# Designing a minibinder against elongation factor 1 epsilon-1

The target is eukaryotic translation elongation factor 1 epsilon-1 from Aspidochirotida, possibly a single domain of it.

Target sequence: MKPSEVENEVTALAKYLQVKPCKCTVDKKSGVTQLKHNGQTVCGLASIATFLVQSSGQTSLYGGPCHLSQAQIQQWLEYRVAIVDRCLGERDVALVLKELNAFLQHRVYFVGSSLSLADLLLYFGLYATINQLTFQEKEKHIHLSRWFNNIQRQVNLDEFYPQLPFSLNHLYHGVSAH

Starting binder, 64 residues: MSIEELKKKIDEEIEKVVEKIKKSGDHPDEAEDFKWPLNIFLNNPSADPDVLQRFIERFKAALS

The predicted pose of the binder on its target:
């Protein structure tokens, strides 16, 4: 991930959380994103995002008091960093789209029944990939597309992530069929 | 330890975590949710073993 893309994502997250804009740096030796705050250094996108959520006091976004929910959210943040961000070609991307689409078949959110940091960071991380898909390719991944469209409308971060087009008839066909 | 041996060991630890979740009765629906992203991760050839180990440690802590 390019340094400017990481800085842009952290800024967008801070805006969503209504916290002070943050500047991140990429450690040249390790390539790891760093945030310095009050003499502390927070390393890695997953840790930085968690730090910002905690600083905002919006504890439900990282699982609230439920340790299993917290672990699930962190698992998806690590998936974003270790798998989504490391896609090298069409095969890697196709596998990610296929697996996430299957996961979301009967789920509105990645963890539990409400928006969490898992949804936010996966939305940010998948944005460029979804932007490159045709409507036909979005239809092939209907559950992922429905989730993405739902999240982009909830977060409403147009300055950073302008909303992507979807065919509404195809995304919500199953809902209307009942 | 080879990547394959580490993955096998991690898979065994995950099954232990999953069994604890099923037996708890508090979170019976979440067993599949815990396994899904980890199975994706285990099947990815570029996966970093350290990330897999962090997953296990987080779940062990959550169940303590």
């Amino acid at each position: 991930m390019k340094p400017s893309e990481v800085e842009n994502e952290v800024t967008a997250l801070a805006k969503y959380l209504q916290v002070k804009p943050c500047k991140c740096t990429v450690d040249k030796k390790s390539g790891v994103t760093q945030l310095k705050h009050n003499g502390q250094t927070v390393c890695g996108l997953a840790s930085i995002a968690t730090f910002l959520v905690q600083s905002s006091g919006q504890t439900s976004l990282y699982g609230g008091p439920c340790h299993l929910s917290q672990a699930q959210i962190q698992q998806w943040l690590e998936y974003r960093v270790a798998i989504v961000d490391r896609c090298l070609g069409e095969r890697d991307v196709a596998l990610v789209l296929k697996e996430l689409n299957a996961f979301l078949q009967h789920r509105v959110y990645f963890v539990g029944s409400s928006l969490s940091l898992a949804d936010l960071l996966l939305y940010f991380g998948l944005y460029a990939t979804i932007n490159q898909l045709t409507f036909q390719e979005k239809e092939k991944h209907i559950h992922l597309s429905r989730w993405f469209n739902n999240i982009q409308r909830q977060v409403n971060l147009d300055e950073f992530y302008p909303q992507l087009p979807f065919s509404l008839n195809h995304l919500y066909h199953g809902v209307s069929a009942h | 330890m080879s990547i394959e041996e580490l993955k096998k060991k991690i898979d065994e630890e995950i099954e232990k975590v999953v069994e604890k979740i099923k037996k708890s009765g508090d979170h019976p629906d979440e067993a599949e949710d815990f396994k899904w992203p980890l199975n994706i991760f285990l099947n990815n050839p570029s996966a970093d073993p350290d990330v897999l180990q962090r997953f296990i440690e987080r779940f062990k802590a959550a169940l303590s």

Every structure and binding outcome here comes from computation, and none has been measured.

## Round 1

The first mutation is proline 37 to valine, in the binder's second helix. The starting design has no reliable modelled placement, so Pro37 has no known partners. The prediction flags a possible affinity gain, and this design becomes the incumbent.

Val37 rests against the target's Gln75 and Trp76. Proline lacks a backbone NH and disrupts helices, so valine probably steadies the helix while supplying a compact nonpolar contact.

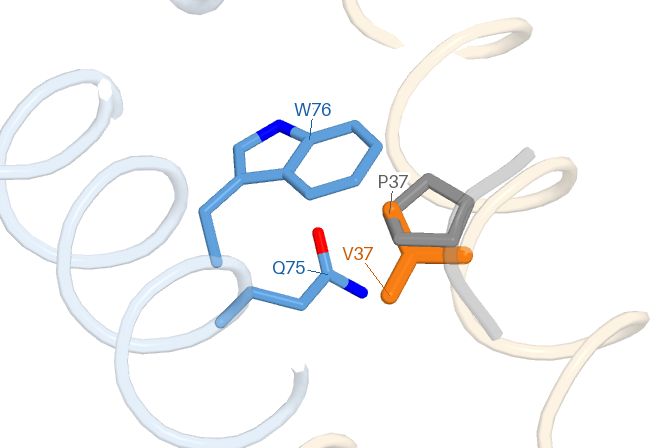
Proline 37 to valine beside the target's Gln75 and Trp76, with the old side chain gray, the new one orange and target residues blue. Each close-up shows one of several predicted models, with close polar atoms joined by dashes; some don't hold up in repeat predictions, and the text doesn't count them.

## Round 2

Tryptophan 36 to phenylalanine is paired with arginine 58 to glutamine. Trp36 lies against the target's Ala102 and Phe103, while Arg58, in the third helix, touches its Ala71 and Gln74 and forms a salt bridge with its Glu78. The pair is likely an improvement, and both mutations carry forward.

Phe36 keeps the Phe103 contact, and Gln58 has no consistent partner. The smaller ring may seat better, but contacts alone do not explain the gain, and neither mutation is tested separately.

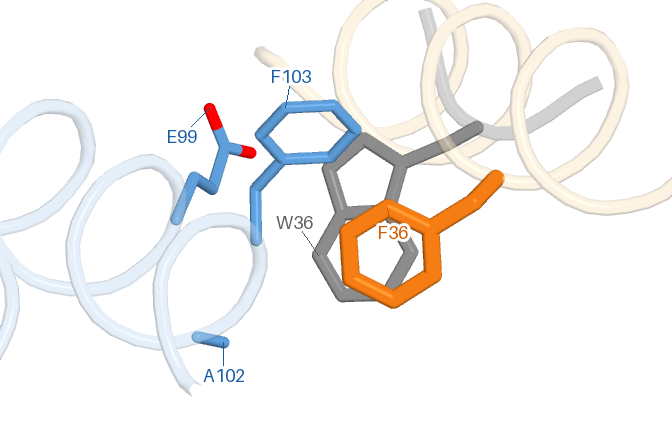
Tryptophan 36 to phenylalanine near the target's Glu99, Ala102 and Phe103.

## Round 3

Next come aspartate 33 to leucine and phenylalanine 36 to methionine, both in the second helix. Asp33 pairs with the target's Arg107, and Phe36 meets its Phe103. Should these be adopted, the target is predicted to be held far more weakly. The incumbent stays.

The binder no longer settles into a credible position. Losing the salt bridge, the aromatic pairing or both could be responsible.

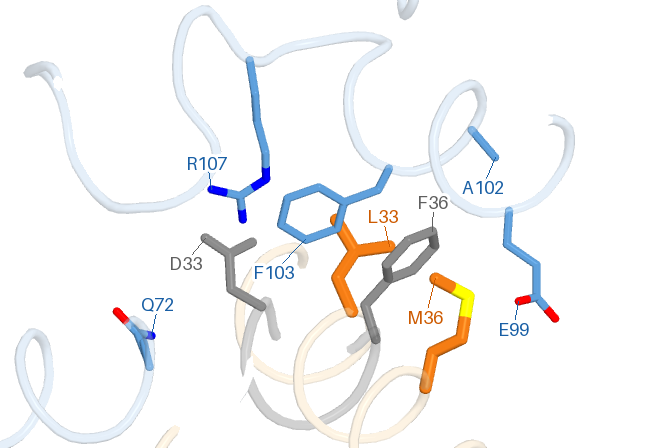
Aspartate 33 to leucine and phenylalanine 36 to methionine near the target's Gln72, Phe103 and Arg107.

## Round 4

Valine 37 to leucine enlarges the side chain facing the target's Gln75 and Trp76. Against the target, this makes for a worse predicted binder, so valine remains.

Leu37 keeps both partners and reaches the target's Tyr79, while the binder's His27 and Glu30 pick up the target's Leu68 and Gln72. More contacts need not mean a better fit: the extra bulk may shift the helix.

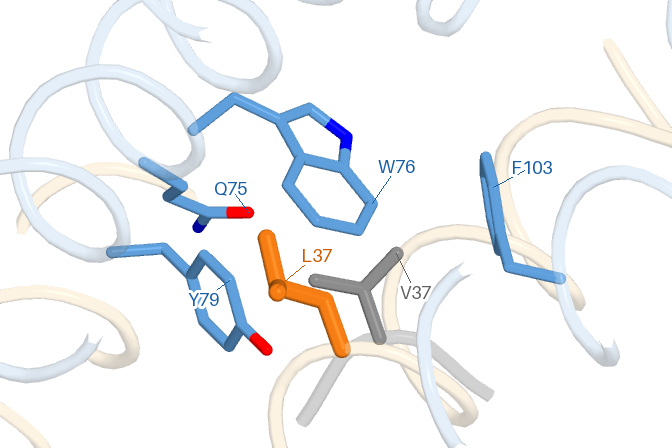
Valine 37 to leucine among the target's Gln75, Trp76, Tyr79 and Phe103.

## Round 5

Two changes are made to the binder: aspartate 33 to tyrosine and serine 46 to glutamine. Asp33 bridges to the target's Arg107, whereas Ser46, in a loop, has no regular partner. The computed outcome is a steep decline in binding, and both are dropped.

The modelled placement becomes unreliable. Trading a small anion for a bulky neutral ring is the likelier cause, though the loop mutation may contribute.

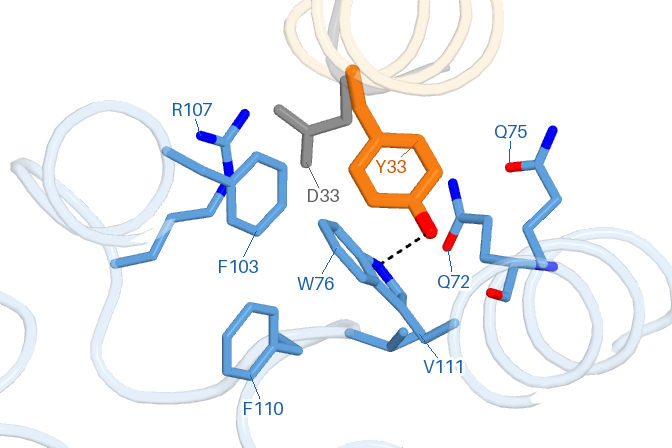
Aspartate 33 to tyrosine near the target's Gln72, Trp76, Phe103 and Arg107.

## Round 6

Leucine 38 to valine shortens a second-helix residue that only grazes the target's Gln75. It is expected to improve binding greatly, and it joins the incumbent.

Val38 grazes Gln75 too, so the contacts leave the gain unexplained. One possibility is a better fit between the binder's own helices.

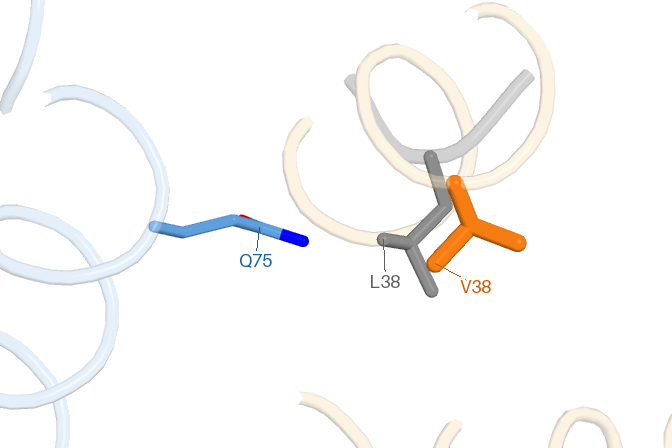
Leucine 38 to valine beside the target's Gln75.

## Round 7

Aspartate 33 to glycine accompanies phenylalanine 34 to leucine. Asp33 now touches the target's Phe103 as well as pairing with its Arg107, and the backbone of Phe34 hydrogen-bonds to its Gln75. The prediction flags a possible affinity loss, and neither is kept.

Both new residues merely skim the target. The salt bridge and hydrogen bond disappear, and a new backbone hydrogen bond from the binder's Asp29 to Arg107 apparently cannot compensate. Glycine may also loosen the helix.

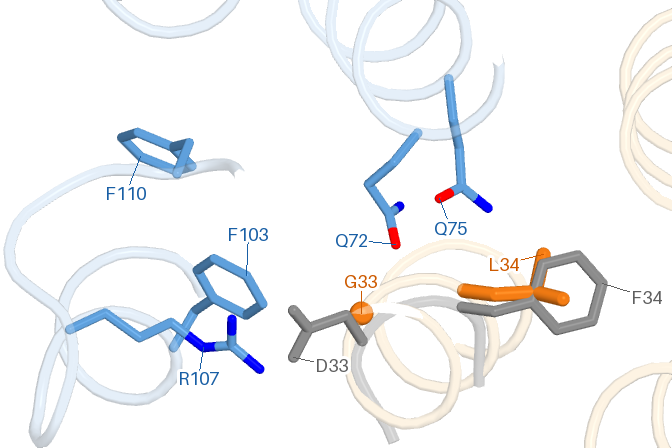
Aspartate 33 to glycine and phenylalanine 34 to leucine near the target's Gln72, Gln75, Phe103 and Arg107.

## Round 8

Phenylalanine 41 to arginine replaces a second-helix ring that lies across the target's Tyr79, Ala82 and Ile83. This is likely a major setback, and Phe41 stays.

No dependable arrangement of the complex emerges. The patch is largely nonpolar, so arginine probably forfeits hydrophobic contact while placing a charge where it is costly to bury.

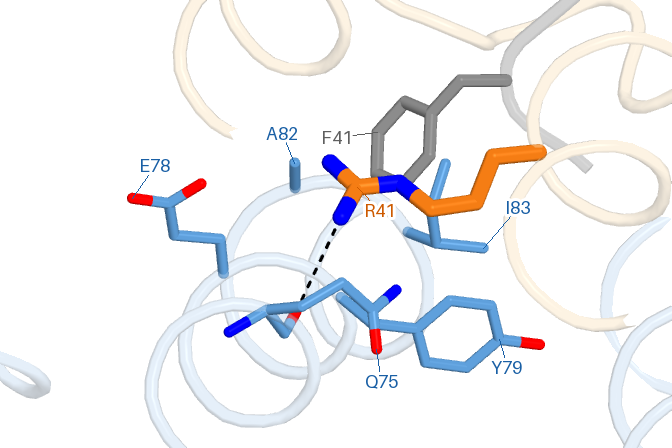
Phenylalanine 41 to arginine facing the target's Glu78, Tyr79, Ala82 and Ile83.

## Round 9

This round combines aspartate 33 to methionine with phenylalanine 59 to tyrosine. Asp33 engages the target's Phe103 and Arg107, while Phe59, in the third helix, nestles among its Leu68, Ala71, Gln72 and Gln75. With these adopted, the modelled hold on the target would be much weaker, so the incumbent stands.

Met33 touches Gln72 and Phe103 but cannot form the salt bridge. Tyr59 loses Gln72 and hydrogen-bonds to Gln75, which gives up its bond to the binder's Phe34 backbone. The lost charge or competition from the new hydroxyl could explain the drop.

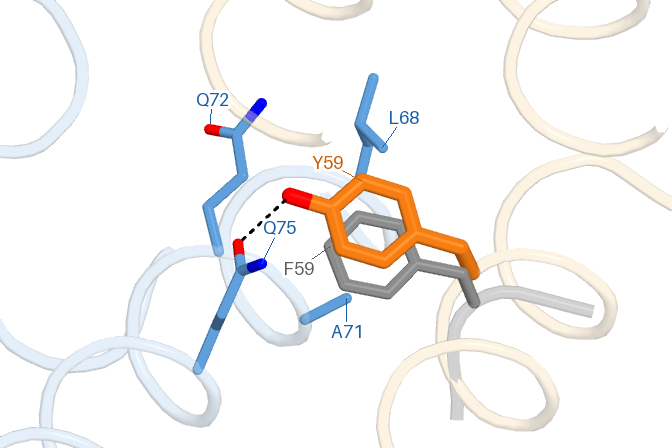
Phenylalanine 59 to tyrosine among the target's Leu68, Ala71, Gln72 and Gln75.

## Round 10

Alanine 61 to lysine alters a third-helix position with no lasting target contact. It makes for an essentially unchanged predicted binder and is not retained.

Lys61 finds no partner either, and its charge presumably stays in solvent.

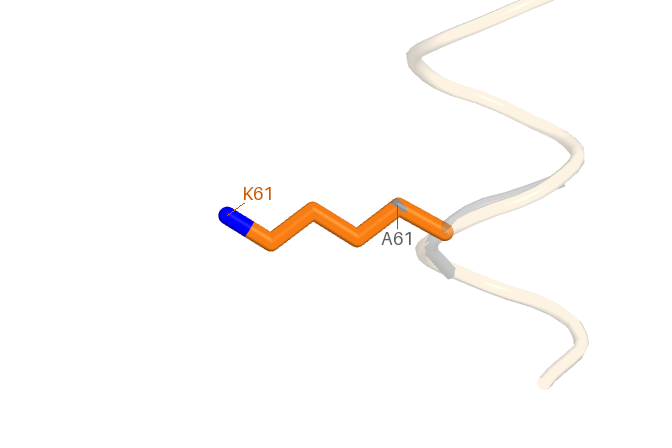
Alanine 61 to lysine, with no target residue near enough to draw.

## Round 11

The binder next receives alanine 47 to asparagine, at a loop position that does not engage the target. The computed outcome for binding is about the same, so Ala47 remains.

Asn47 also stays free, which probably explains the tolerance. The binder's Phe41 and Val51 gain contact with the target's Glu78, to no evident benefit.

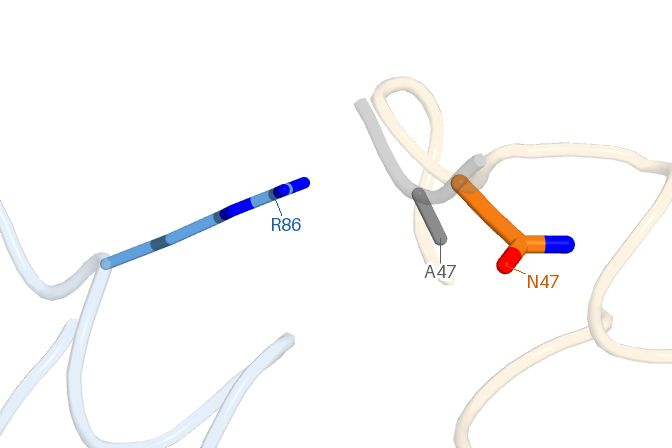
Alanine 47 to asparagine near the target's Arg86.

## Round 12

Alanine 47 to lysine comes with arginine 54 to proline. Ala47 has no partner, while Arg54, in the third helix, forms a salt bridge with the target's Glu78. The pair is expected to weaken binding severely and is discarded.

Lys47 hydrogen-bonds to the backbone of the target's Ala82 but approaches the like charge of its Arg86. Pro54 loses the salt bridge and probably distorts the helix. Either mutation could account for the decline.

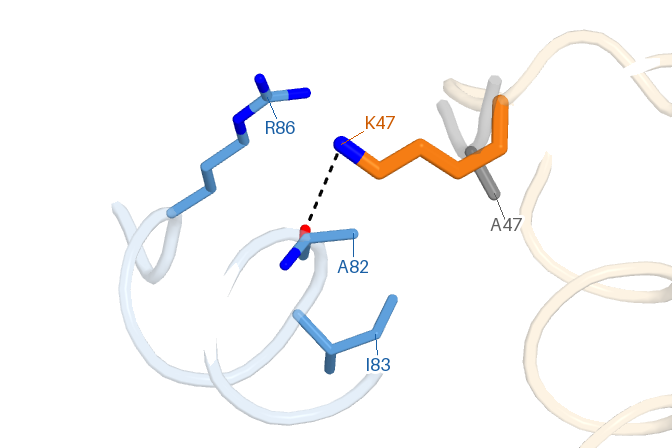
Alanine 47 to lysine near the target's Ala82, Ile83 and Arg86.

## Round 13

The mutations are glutamate 30 to glycine and phenylalanine 34 to lysine, both in the second helix. Glu30 leans on the target's Leu68, and the Phe34 backbone bonds to its Gln75. The prediction flags a possible large loss of affinity, and the incumbent is unchanged.

The binder's position becomes uncertain. Glycine removes a contacting side chain and lysine replaces a ring with a flexible cation, which together may unsettle this end of the helix.

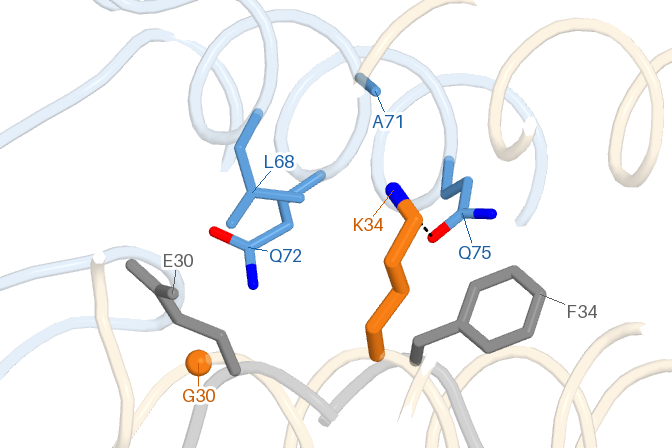
Glutamate 30 to glycine and phenylalanine 34 to lysine near the target's Leu68, Ala71, Gln72 and Gln75.

## Round 14

Glutamate 30 to phenylalanine is tried with glutamine 58 to arginine. Glu30 touches the target's Leu68, and Gln58 now brushes its Ala71 and Gln74. Together they are likely an improvement, and both enter the incumbent.

Phe30 spreads across the target's Cys66, Leu68, Ser69 and Gln72, while Arg58 meets Gln74 and restores its salt bridge to Glu78. The binder's Glu32 also pairs with the target's Arg107, and its Asp26 reaches Leu68. Broader nonpolar coverage and better charge pairing may both help, but their shares cannot be separated.

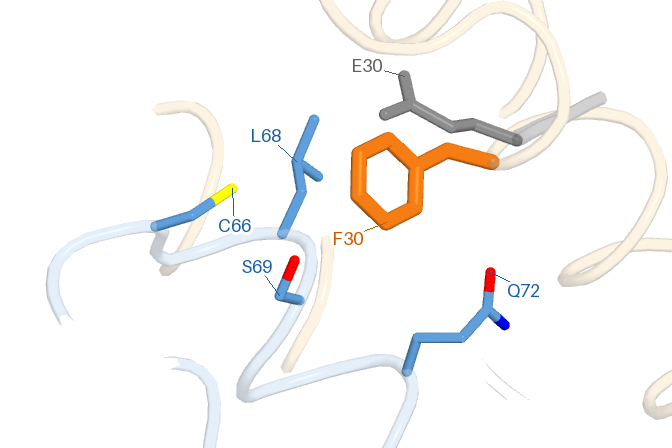
Glutamate 30 to phenylalanine against the target's Cys66, Leu68, Ser69 and Gln72.

## Round 15

Phenylalanine 34 to leucine is tested alone, at the residue whose backbone bonds to the target's Gln75. Should it be adopted, the predicted grip on the target will be far weaker. Phe34 stays.

Leu34 makes only glancing contact with the target's Gln72 and Gln75, and the hydrogen bond is gone. The binder's Phe30 trades the target's Cys66 for Val111, and the new contacts of the binder's Asp26 and Glu32 vanish. Leucine has the same backbone atoms, so the ring probably acts by holding this stretch in position.

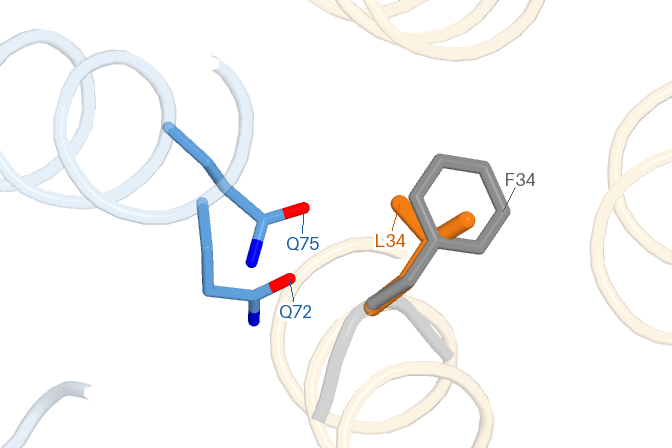
Phenylalanine 34 to leucine beside the target's Gln72 and Gln75.

## Round 16

Lysine 60 to arginine changes a third-helix residue with no steady partner on the target. The modelled result is a binder of about equal strength, and Lys60 is kept.

Arg60 preserves the charge and likewise stays clear of the target, so the interface probably notices little.

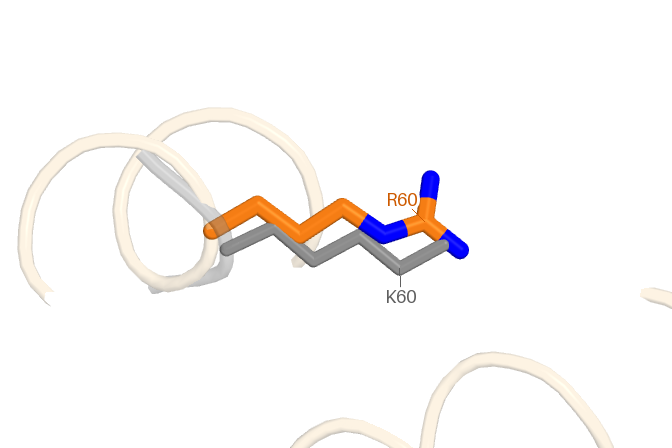
Lysine 60 to arginine, with no target residue within drawing range.

## Round 17

Two changes are made together: phenylalanine 30 to isoleucine and phenylalanine 34 to leucine. Phe30 covers the target's Cys66, Leu68, Ser69 and Gln72, and the Phe34 backbone bonds to its Gln75. The predicted outcome is a decline in binding, so neither is taken up.

Ile30 retains only Leu68 and Gln72, and Leu34 again loses the hydrogen bond. The binder's Glu32 releases the target's Arg107, although its Asp33 gains a hydrogen bond to Gln72. The drop is smaller than with Leu34 alone, so isoleucine cannot be blamed and may even soften the loss.

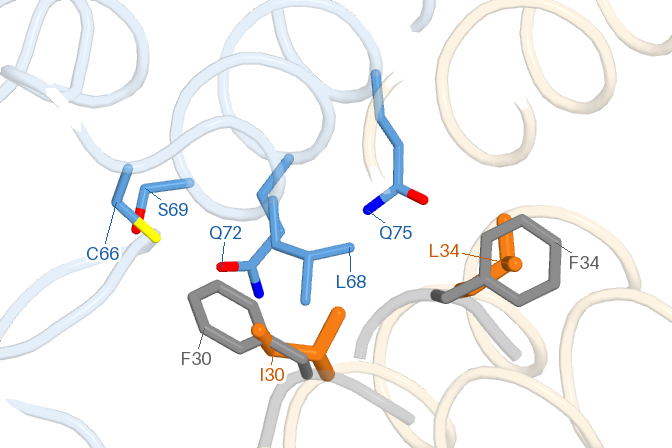
Phenylalanine 30 to isoleucine and phenylalanine 34 to leucine near the target's Cys66, Leu68, Ser69, Gln72 and Gln75.

## The best design

The round 14 design is best overall, with a confidently modelled interface and far better predicted binding than the start. It carries Phe30, Phe36, Val37 and Val38, with position 58 back at its original arginine.

Final sequence: MSIEELKKKIDEEIEKVVEKIKKSGDHPDFAEDFKFVVNIFLNNPSADPDVLQRFIERFKAALS

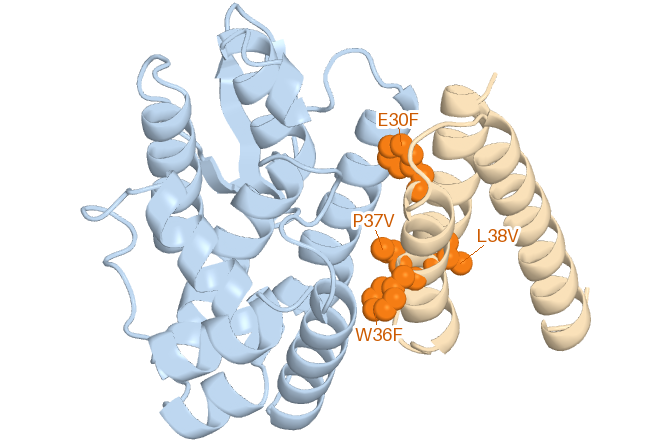
The final complex, with the target pale blue, the binder pale orange and side chains that differ from the start shown as orange spheres.

## What this target wants

The predictions favor a largely nonpolar face on the binder's second and third helices. Phe41 covers the target's Tyr79, Ala82 and Ile83, compact Val37 fits against its Gln75 and Trp76, and Phe36 meets its Trp76 and Phe103. The binder's Phe30, Phe59, Ala62 and Leu63 gather around the target's Leu68. Phenylalanine at binder position 34 and valine at 38 are strongly favored, though their roles seem indirect.

They also favor complementary charges around that face: the binder's Glu32 and Asp33 for the target's Arg107, and its Arg54 and Arg58 for the target's Glu78. Every design that replaces Asp33 or Arg54 fares worse, although each carries a second mutation.

On the binder, the predictions argue against leucine at 34, 37 or 38 and arginine at 41. Less certainly, they warn against glycine or proline within the helices, tyrosine at 59, and a positive charge near the target's Arg86. Mild changes away from the interface, as at 60 and 61, are expected to do little.